The target was a DUF2835 domain-containing protein from Verrucomicrobiota.

Target sequence: MSTSAYFYLKLTTEELLEYYQGYKIFVRVRTYQGFTIKFRAEHLRQWVTPLGIDGEFEIVFDKHNQFVSLRRLRAKGV

Starting antibody Fv, numbered sequentially along its heavy (H:) and light (L:) chains: VH: EVQLVESGGGLVQPGGSLRLSCAASGYTFSTGVTHWVRQAPGKGLEWVGYNMEVFEVTNYNEKFKGRFTISSDKSKNTAYLQMNSLRAEDTAVYYCSRKELKIKYEYWGQGTLVTVSS VL: DIQMTQSPSSLSASVGDRVTITCRASQAISNDLAWYQQKPGKAPKLLIYSASTLQTGVPSRFSGSGSGTDFTLTISSLQPEDFATYYCQEQYSSHYTFGQGTKVEIK

Folding the sequences together gives this model.
Amino acid sequence: MSTSAYFYLKLTTEELLEYYQGYKIFVRVRTYQGFTIKFRAEHLRQWVTPLGIDGEFEIVFDKHNQFVSLRRLRAKGV
Amino acid sequence: EVQLVESGGGLVQPGGSLRLSCAASGYTFSTGVTHWVRQAPGKGLEWVGYNMEVFEVTNYNEKFKGRFTISSDKSKNTAYLQMNSLRAEDTAVYYCSRKELKIKYEYWGQGTLVTVSS
Amino acid sequence: DIQMTQSPSSLSASVGDRVTITCRASQAISNDLAWYQQKPGKAPKLLIYSASTLQTGVPSRFSGSGSGTDFTLTISSLQPEDFATYYCQEQYSSHYTFGQGTKVEIK
């Protein structure tokens, strides 16, 4: 059975660079459900902009806690 | 002195292809965003798209998807706009602009003219 | 896609006048809006980003305001060198649409 979680994430382009230069691999966030999750920053690539990332996201894990999907629910200011 | 120089413009027939270059001098591409912007004669500015090479991200104005490809090559300090299936309405001056992540200033080239005509 | 509509399309004003140009987005874009100046034969020059932040080296007579859908560029005391066309640009998320431009002529 898969598990969905929801979170807000704001990262500047400079913060994102730390992941893409290999200094950090995992993003850690507290979900709206109240628990902390960790996932690979590479899953954020399609939402990277010149202003960074700022939005609300849905992440899905399978029954073995493996990443299934990440999608943006809304961008900032919406 | 920092300069961006576009090149590769010229006269091309409809249906043809052209690759524009945007070469930087006075600094080296590090981590930033390259935008391409065009302006038809006597008309306003039109955003074409951007590329952030370090993140492997490219986004386009929907109008150009499938025909135009934006890329860059840090080793050559150069960004590119590949234009295919050109039409008369693509006649414009094409500008590149570059903003490095750690530099607050935005650099612009002086543009290169593309004319699509029989 | 986001549409950006500028008003007016052109205006004429005298040196010393207060000039106001507006820009409206077809959807909310927070404060992700820039203003550019372009003089004939030249590349655009960034004046204001994030709706109200002056770019380094831009005279303080330029100011920007607004958020959401309605934005304003103001020139508090028009100078001869301000003869140009002005563009707004949304920078919301991954879209970077320009407005159609406003030509400012000095009489």

Every structure and binding outcome here came from computation, not experiment.

The first design swapped H:Glu56 to Gly in CDR-H2, where the glutamate had formed a salt bridge with the target's Arg45. Predicted binding was essentially unchanged, and the starting design remained the reference. Glycine hardly reached Arg45, but the H:Phe55 backbone gained a hydrogen bond to it and L:Asp32 met the target's Leu51, perhaps offsetting the lost charge pair.

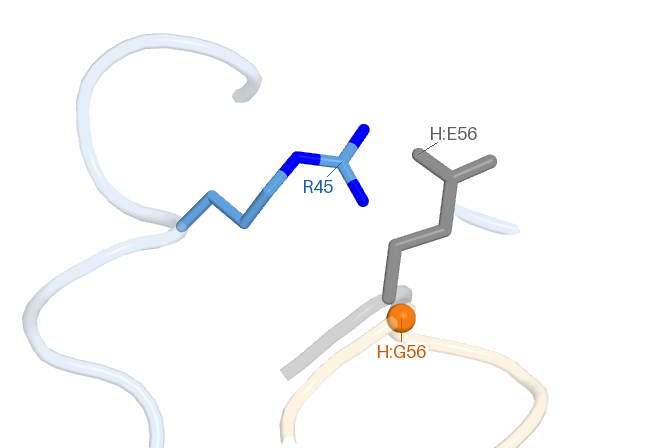
H:Glu56 to Gly beside Arg45, with the old side chain gray, the new one orange and target residues blue. Throughout, dashed lines are the polar contacts of just the one model drawn; the text counts only contacts that most of the models share.

The next design combined H:Val33 to Ile, H:Leu101 to Ile and L:Gln91 to Lys. The old residues had, respectively, rested on the target's Pro50, packed against Thr13 and Glu14, and grazed Leu51. This variant performed better in the predictions and became the reference, carrying all three swaps forward. H:Ile101 added the target's Leu17, while the other two kept the same partners. H:Met52 gained Val48 and H:Lys102 gained Glu14, though L:Tyr92 lost its hydrogen bond to the Lys76 backbone. Fuller hydrophobic packing may have helped, but no single swap could be credited.

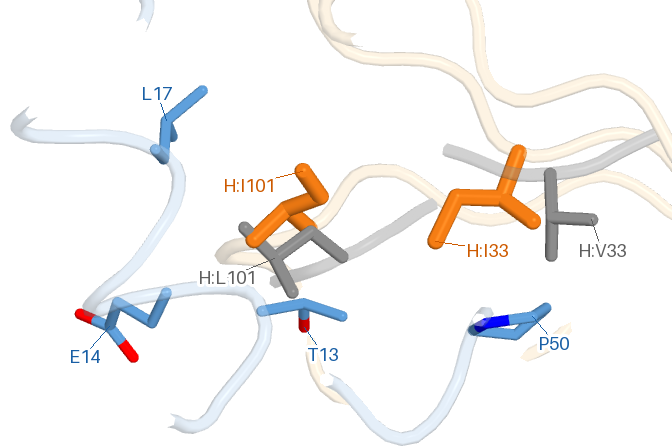
H:Leu101 to Ile and H:Val33 to Ile, with the target's Thr13, Glu14, Leu17 and Pro50.

Then came H:Thr31 to Ile, H:Glu56 to Asp and L:Tyr96 to Phe, at positions that had contacted the target's Leu17, Arg45 and Pro50, respectively. The computed verdict was a severe impairment. No reliable bound arrangement emerged, so the effects of a bulkier side chain, a shorter acid and a missing hydroxyl could not be separated.

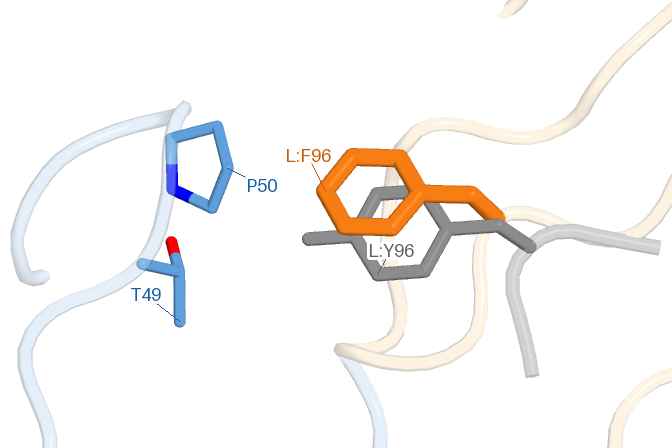
L:Tyr96 to Phe, with the target's Thr49 and Pro50.

In CDR-L3, a swap of L:Ser94 to Val replaced a residue that had only brushed the target's Gly77. The predicted binding call was a large improvement, making this the new reference. Valine packed against the target's Thr49 and Val78, and its backbone hydrogen-bonded to that of Gly77. Its compact, nonpolar branch probably filled space that serine had left open and helped align the two backbones.

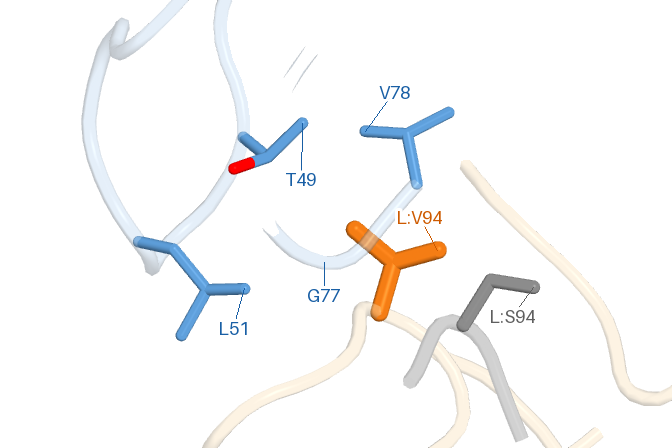
L:Ser94 to Val, with the target's Thr49, Leu51, Gly77 and Val78.

Another design took H:Met52 to Ile, where methionine had lain along the target's Val48, Thr49 and Pro50. The modelled complex bound less tightly than the reference. Isoleucine kept Thr49 and Pro50 but lost Val48, suggesting that methionine's longer, flexible chain was better at spanning this loop.

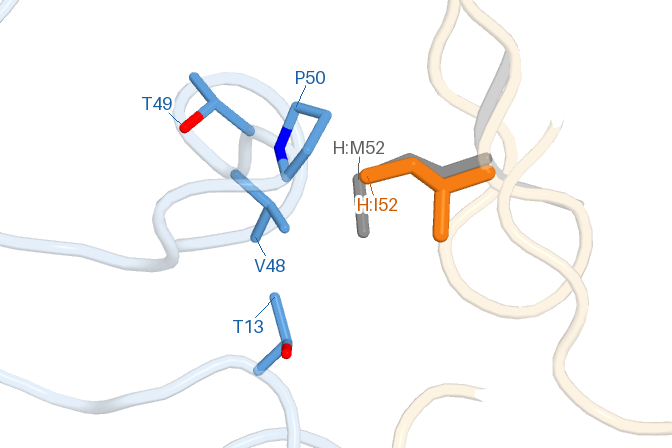
H:Met52 to Ile, with the target's Thr13, Val48, Thr49 and Pro50.

H:Tyr50 to Asn, H:Phe55 to Met and L:Val94 to Ile were tried together. The tyrosine had packed on the target's Pro50, the phenylalanine on Leu16, Tyr20 and Val48, and the valine on Thr49 and Val78. This variant was expected to bind far more weakly. It could not be placed on the target with confidence. Removing two aromatic rings was a plausible cause, though none of these swaps was tested alone.

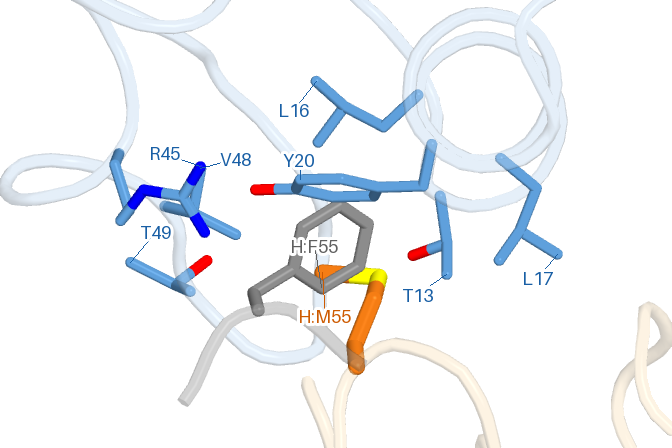
H:Phe55 to Met, with target residues including Leu16, Tyr20 and Val48.

A single swap, H:Phe55 to Thr, replaced the ring that had sat against the target's Leu16, Tyr20 and Val48. The predicted outcome was a steep decline. The model found no convincing complex, probably because a small, partly polar side chain could not cover a hydrophobic patch formed by both helix and loop.

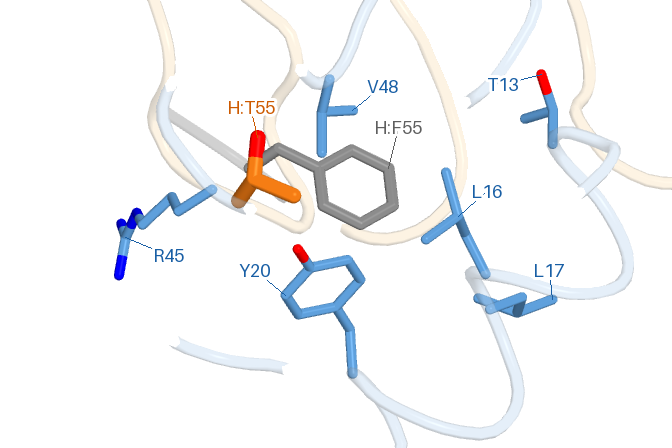
H:Phe55 to Thr, with target residues including Leu16, Tyr20 and Val48.

The following design changed L:Val94 to Asn. Valine had packed on the target's Thr49 and Val78 and shared a backbone hydrogen bond with Gly77. In the model, the variant fared worse than the reference. Asparagine held only Thr49, and the hydrogen bond disappeared. A polar amide was likely a poor partner for Val78, and the backbone pairing may have depended on that packing.

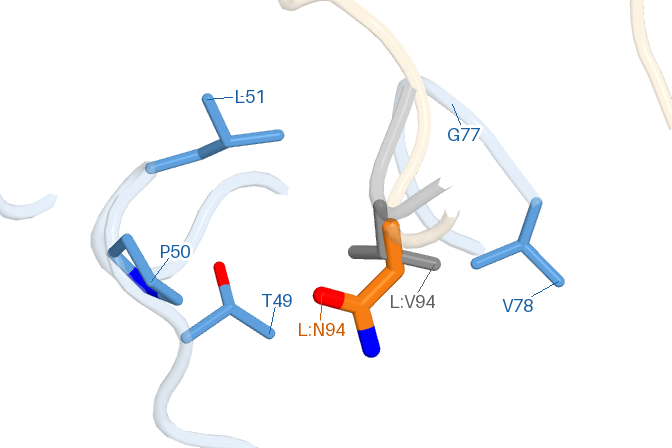
L:Val94 to Asn, with target residues including Thr49, Gly77 and Val78.

Nearby, L:Tyr92 to Val replaced a ring lying against the target's Lys76 and Gly77. The prediction pointed to a major impairment. Valine scarcely reached Lys76, L:Ser93 lost Gly77, and L:Val94 lost both Thr49 and its backbone hydrogen bond. New contacts elsewhere, including L:Asp32 with Leu51 and Lys76, did not compensate. The tyrosine may have helped seat its whole loop against the target.

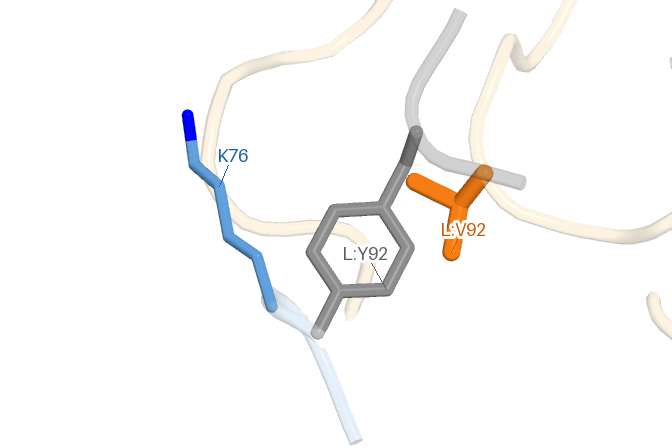
L:Tyr92 to Val, with the target's Lys76.

Back in CDR-H2, H:Phe55 to Trp put a larger ring where phenylalanine had met the target's Leu16, Tyr20 and Val48. Binding was computed to weaken relative to the reference. Tryptophan kept Leu16 and Val48, added Leu17 and Arg45, and made a backbone hydrogen bond to Arg45, but lost Tyr20. The fit of the ring, perhaps against Tyr20 in particular, seemed to matter more than added contacts.

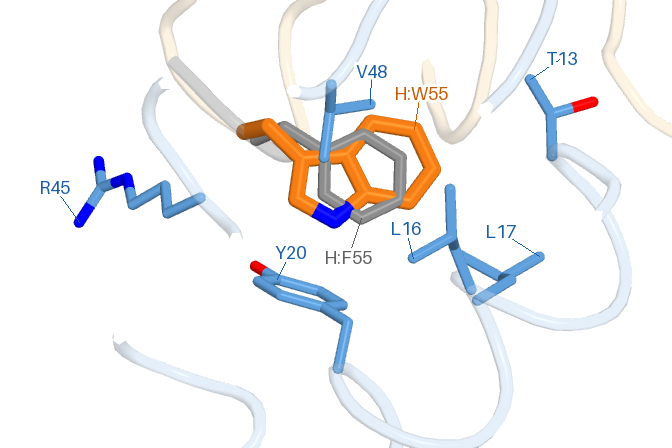
H:Phe55 to Trp, with target residues including Leu16, Leu17, Tyr20, Arg45 and Val48.

In CDR-H1, H:Thr31 to Asn altered a residue resting on the target's Leu17. The resulting complex was predicted to be less tightly bound. Asparagine still touched Leu17, so the contacts did not explain the drop. Threonine's methyl-bearing branch may simply have fitted the leucine better.

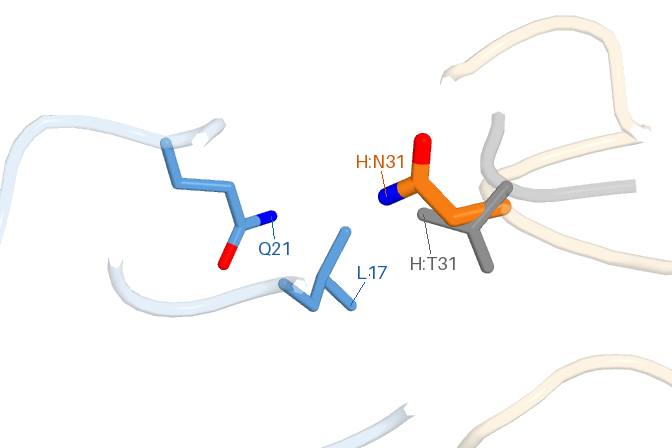
H:Thr31 to Asn, with the target's Leu17 and Gln21.

A further design grouped H:Thr31 to Ile, H:Val57 to Leu and L:Val94 to Leu. The threonine had touched the target's Leu17, H:Val57 had skimmed Arg45, Gln46 and Val48, and L:Val94 had engaged Thr49, Gly77 and Val78. Much weaker binding was expected of this variant. No dependable complex emerged. All three swaps added bulk, so crowding was possible, but the responsible position remained unknown.

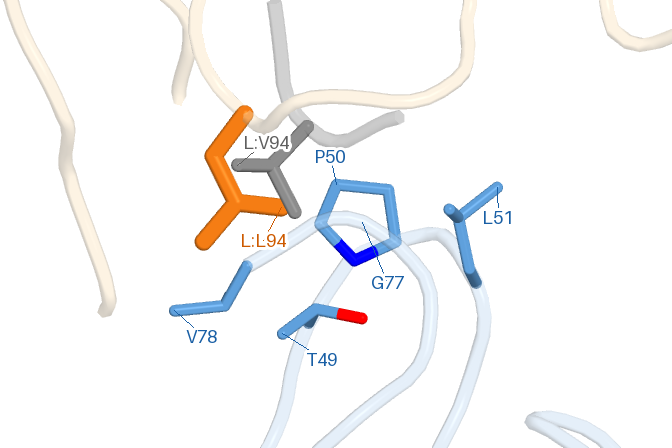
L:Val94 to Leu, with target residues including Thr49, Gly77 and Val78.

The swap of L:Tyr92 to Phe removed just the hydroxyl from the ring that had packed on the target's Lys76 and Gly77. Predicted binding fell sharply. Phenylalanine kept both partners, and the only contact lost was between H:Met52 and the target's Val48. That hardly explained so large a drop, although the result suggested that the hydroxyl mattered.

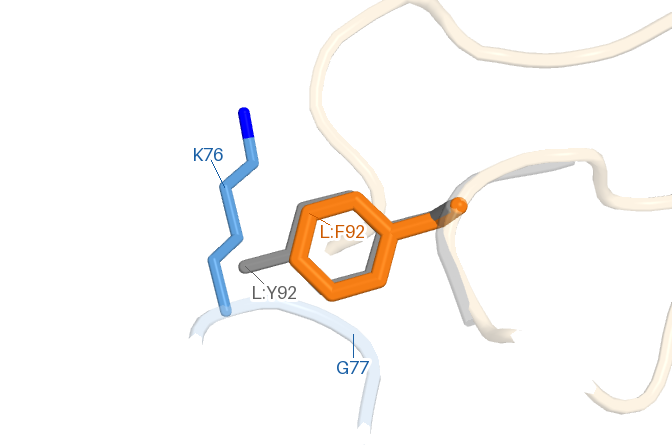
L:Tyr92 to Phe, with the target's Lys76 and Gly77.

Next, H:Thr31 to Tyr placed an aromatic residue where threonine had touched the target's Leu17. The variant did worse than the reference in the predictions. Tyrosine kept Leu17 and also packed against and hydrogen-bonded to the target's Gln21. Those gains left the decline unexplained, but as with asparagine, threonine's compact shape may have been the better fit.

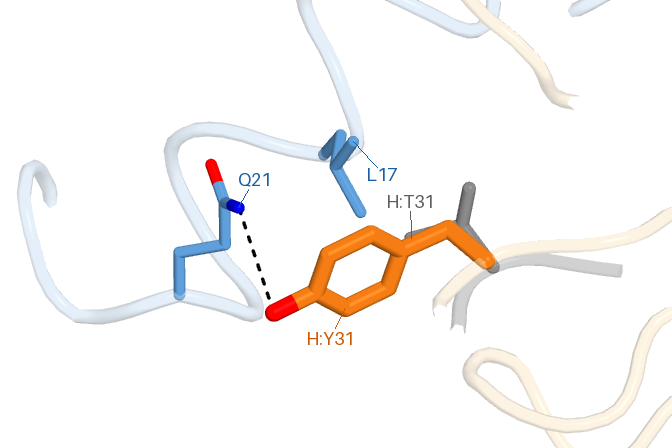
H:Thr31 to Tyr, with the target's Leu17 and Gln21.

H:Phe55 to Ser again changed the residue that had covered the target's Leu16, Tyr20 and Val48. The modelled effect was a heavy impairment. As with threonine, no trustworthy bound structure was found, consistent with this patch needing a sizeable nonpolar partner.

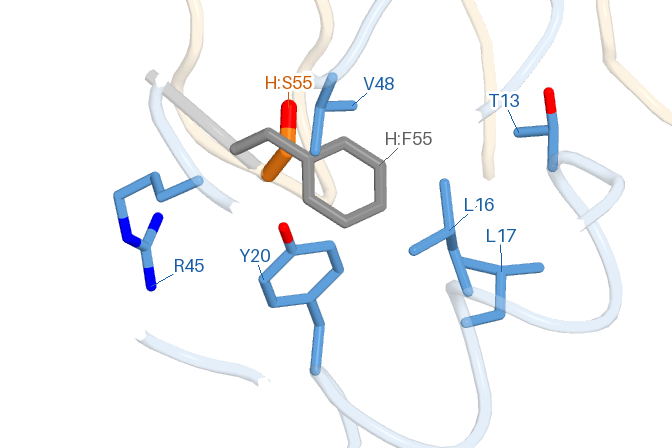
H:Phe55 to Ser, with target residues including Leu16, Tyr20 and Val48.

With L:Tyr92 to Glu, an acid replaced the ring that had lain against the target's Lys76 and Gly77. The computed call was greatly weakened binding. Glutamate formed a salt bridge with Lys76 but gave up the packing. Taken with valine and phenylalanine, this suggested that the site needed tyrosine's ring and hydroxyl together.

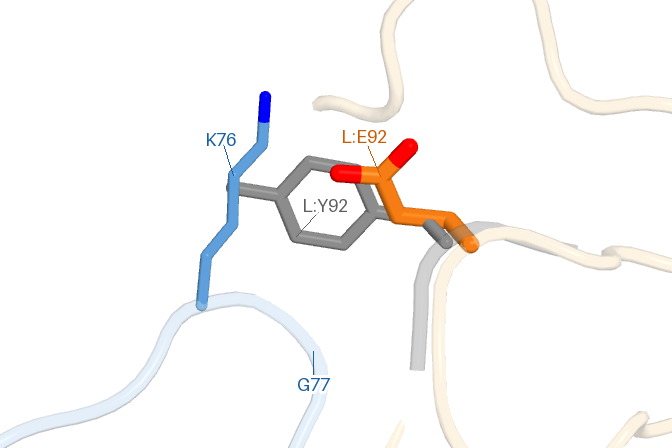
L:Tyr92 to Glu, with the target's Lys76 and Gly77.

The best design overall carried H:Val33 to Ile, H:Leu101 to Ile, L:Gln91 to Lys and L:Ser94 to Val. Its predicted binding was far better than the start's, and its interface was modelled with moderate confidence.

Final sequence: VH: EVQLVESGGGLVQPGGSLRLSCAASGYTFSTGITHWVRQAPGKGLEWVGYNMEVFEVTNYNEKFKGRFTISSDKSKNTAYLQMNSLRAEDTAVYYCSRKEIKIKYEYWGQGTLVTVSS VL: DIQMTQSPSSLSASVGDRVTITCRASQAISNDLAWYQQKPGKAPKLLIYSASTLQTGVPSRFSGSGSGTDFTLTISSLQPEDFATYYCQEKYSVHYTFGQGTKVEIK

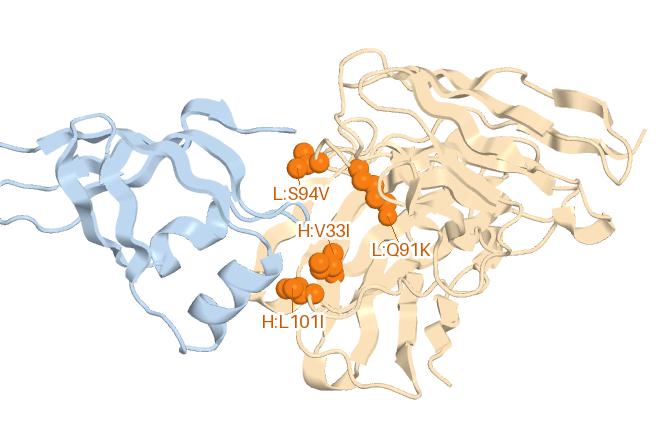
The final complex, with the target pale blue, the binder pale orange and side chains that differ from the start as orange spheres.

The predictions favored a binder that met this target with closely fitted, mostly hydrophobic side chains. On the heavy chain, that meant phenylalanine at H:55 against Leu16, Tyr20 and Val48, flexible methionine at H:52 along Val48 to Pro50, and compact threonine at H:31 on Leu17. On the light chain, it meant tyrosine at L:92 against Lys76 and Gly77, and valine at L:94 against Thr49 and Val78, its backbone paired with Gly77. H:Ile33, H:Tyr50 and L:Tyr96 surrounded Pro50, and H:Ile101 covered Thr13, Glu14 and Leu17, though none was tested alone. The salt bridge from H:Glu56 to Arg45 appeared dispensable in the starting design.

The predictions disfavored small polar residues or tryptophan at H:55, isoleucine at H:52, asparagine or tyrosine at H:31, serine or asparagine at L:94, and every replacement tried for L:Tyr92. An added hydrogen bond or salt bridge did not make up for losing a side chain that already fitted.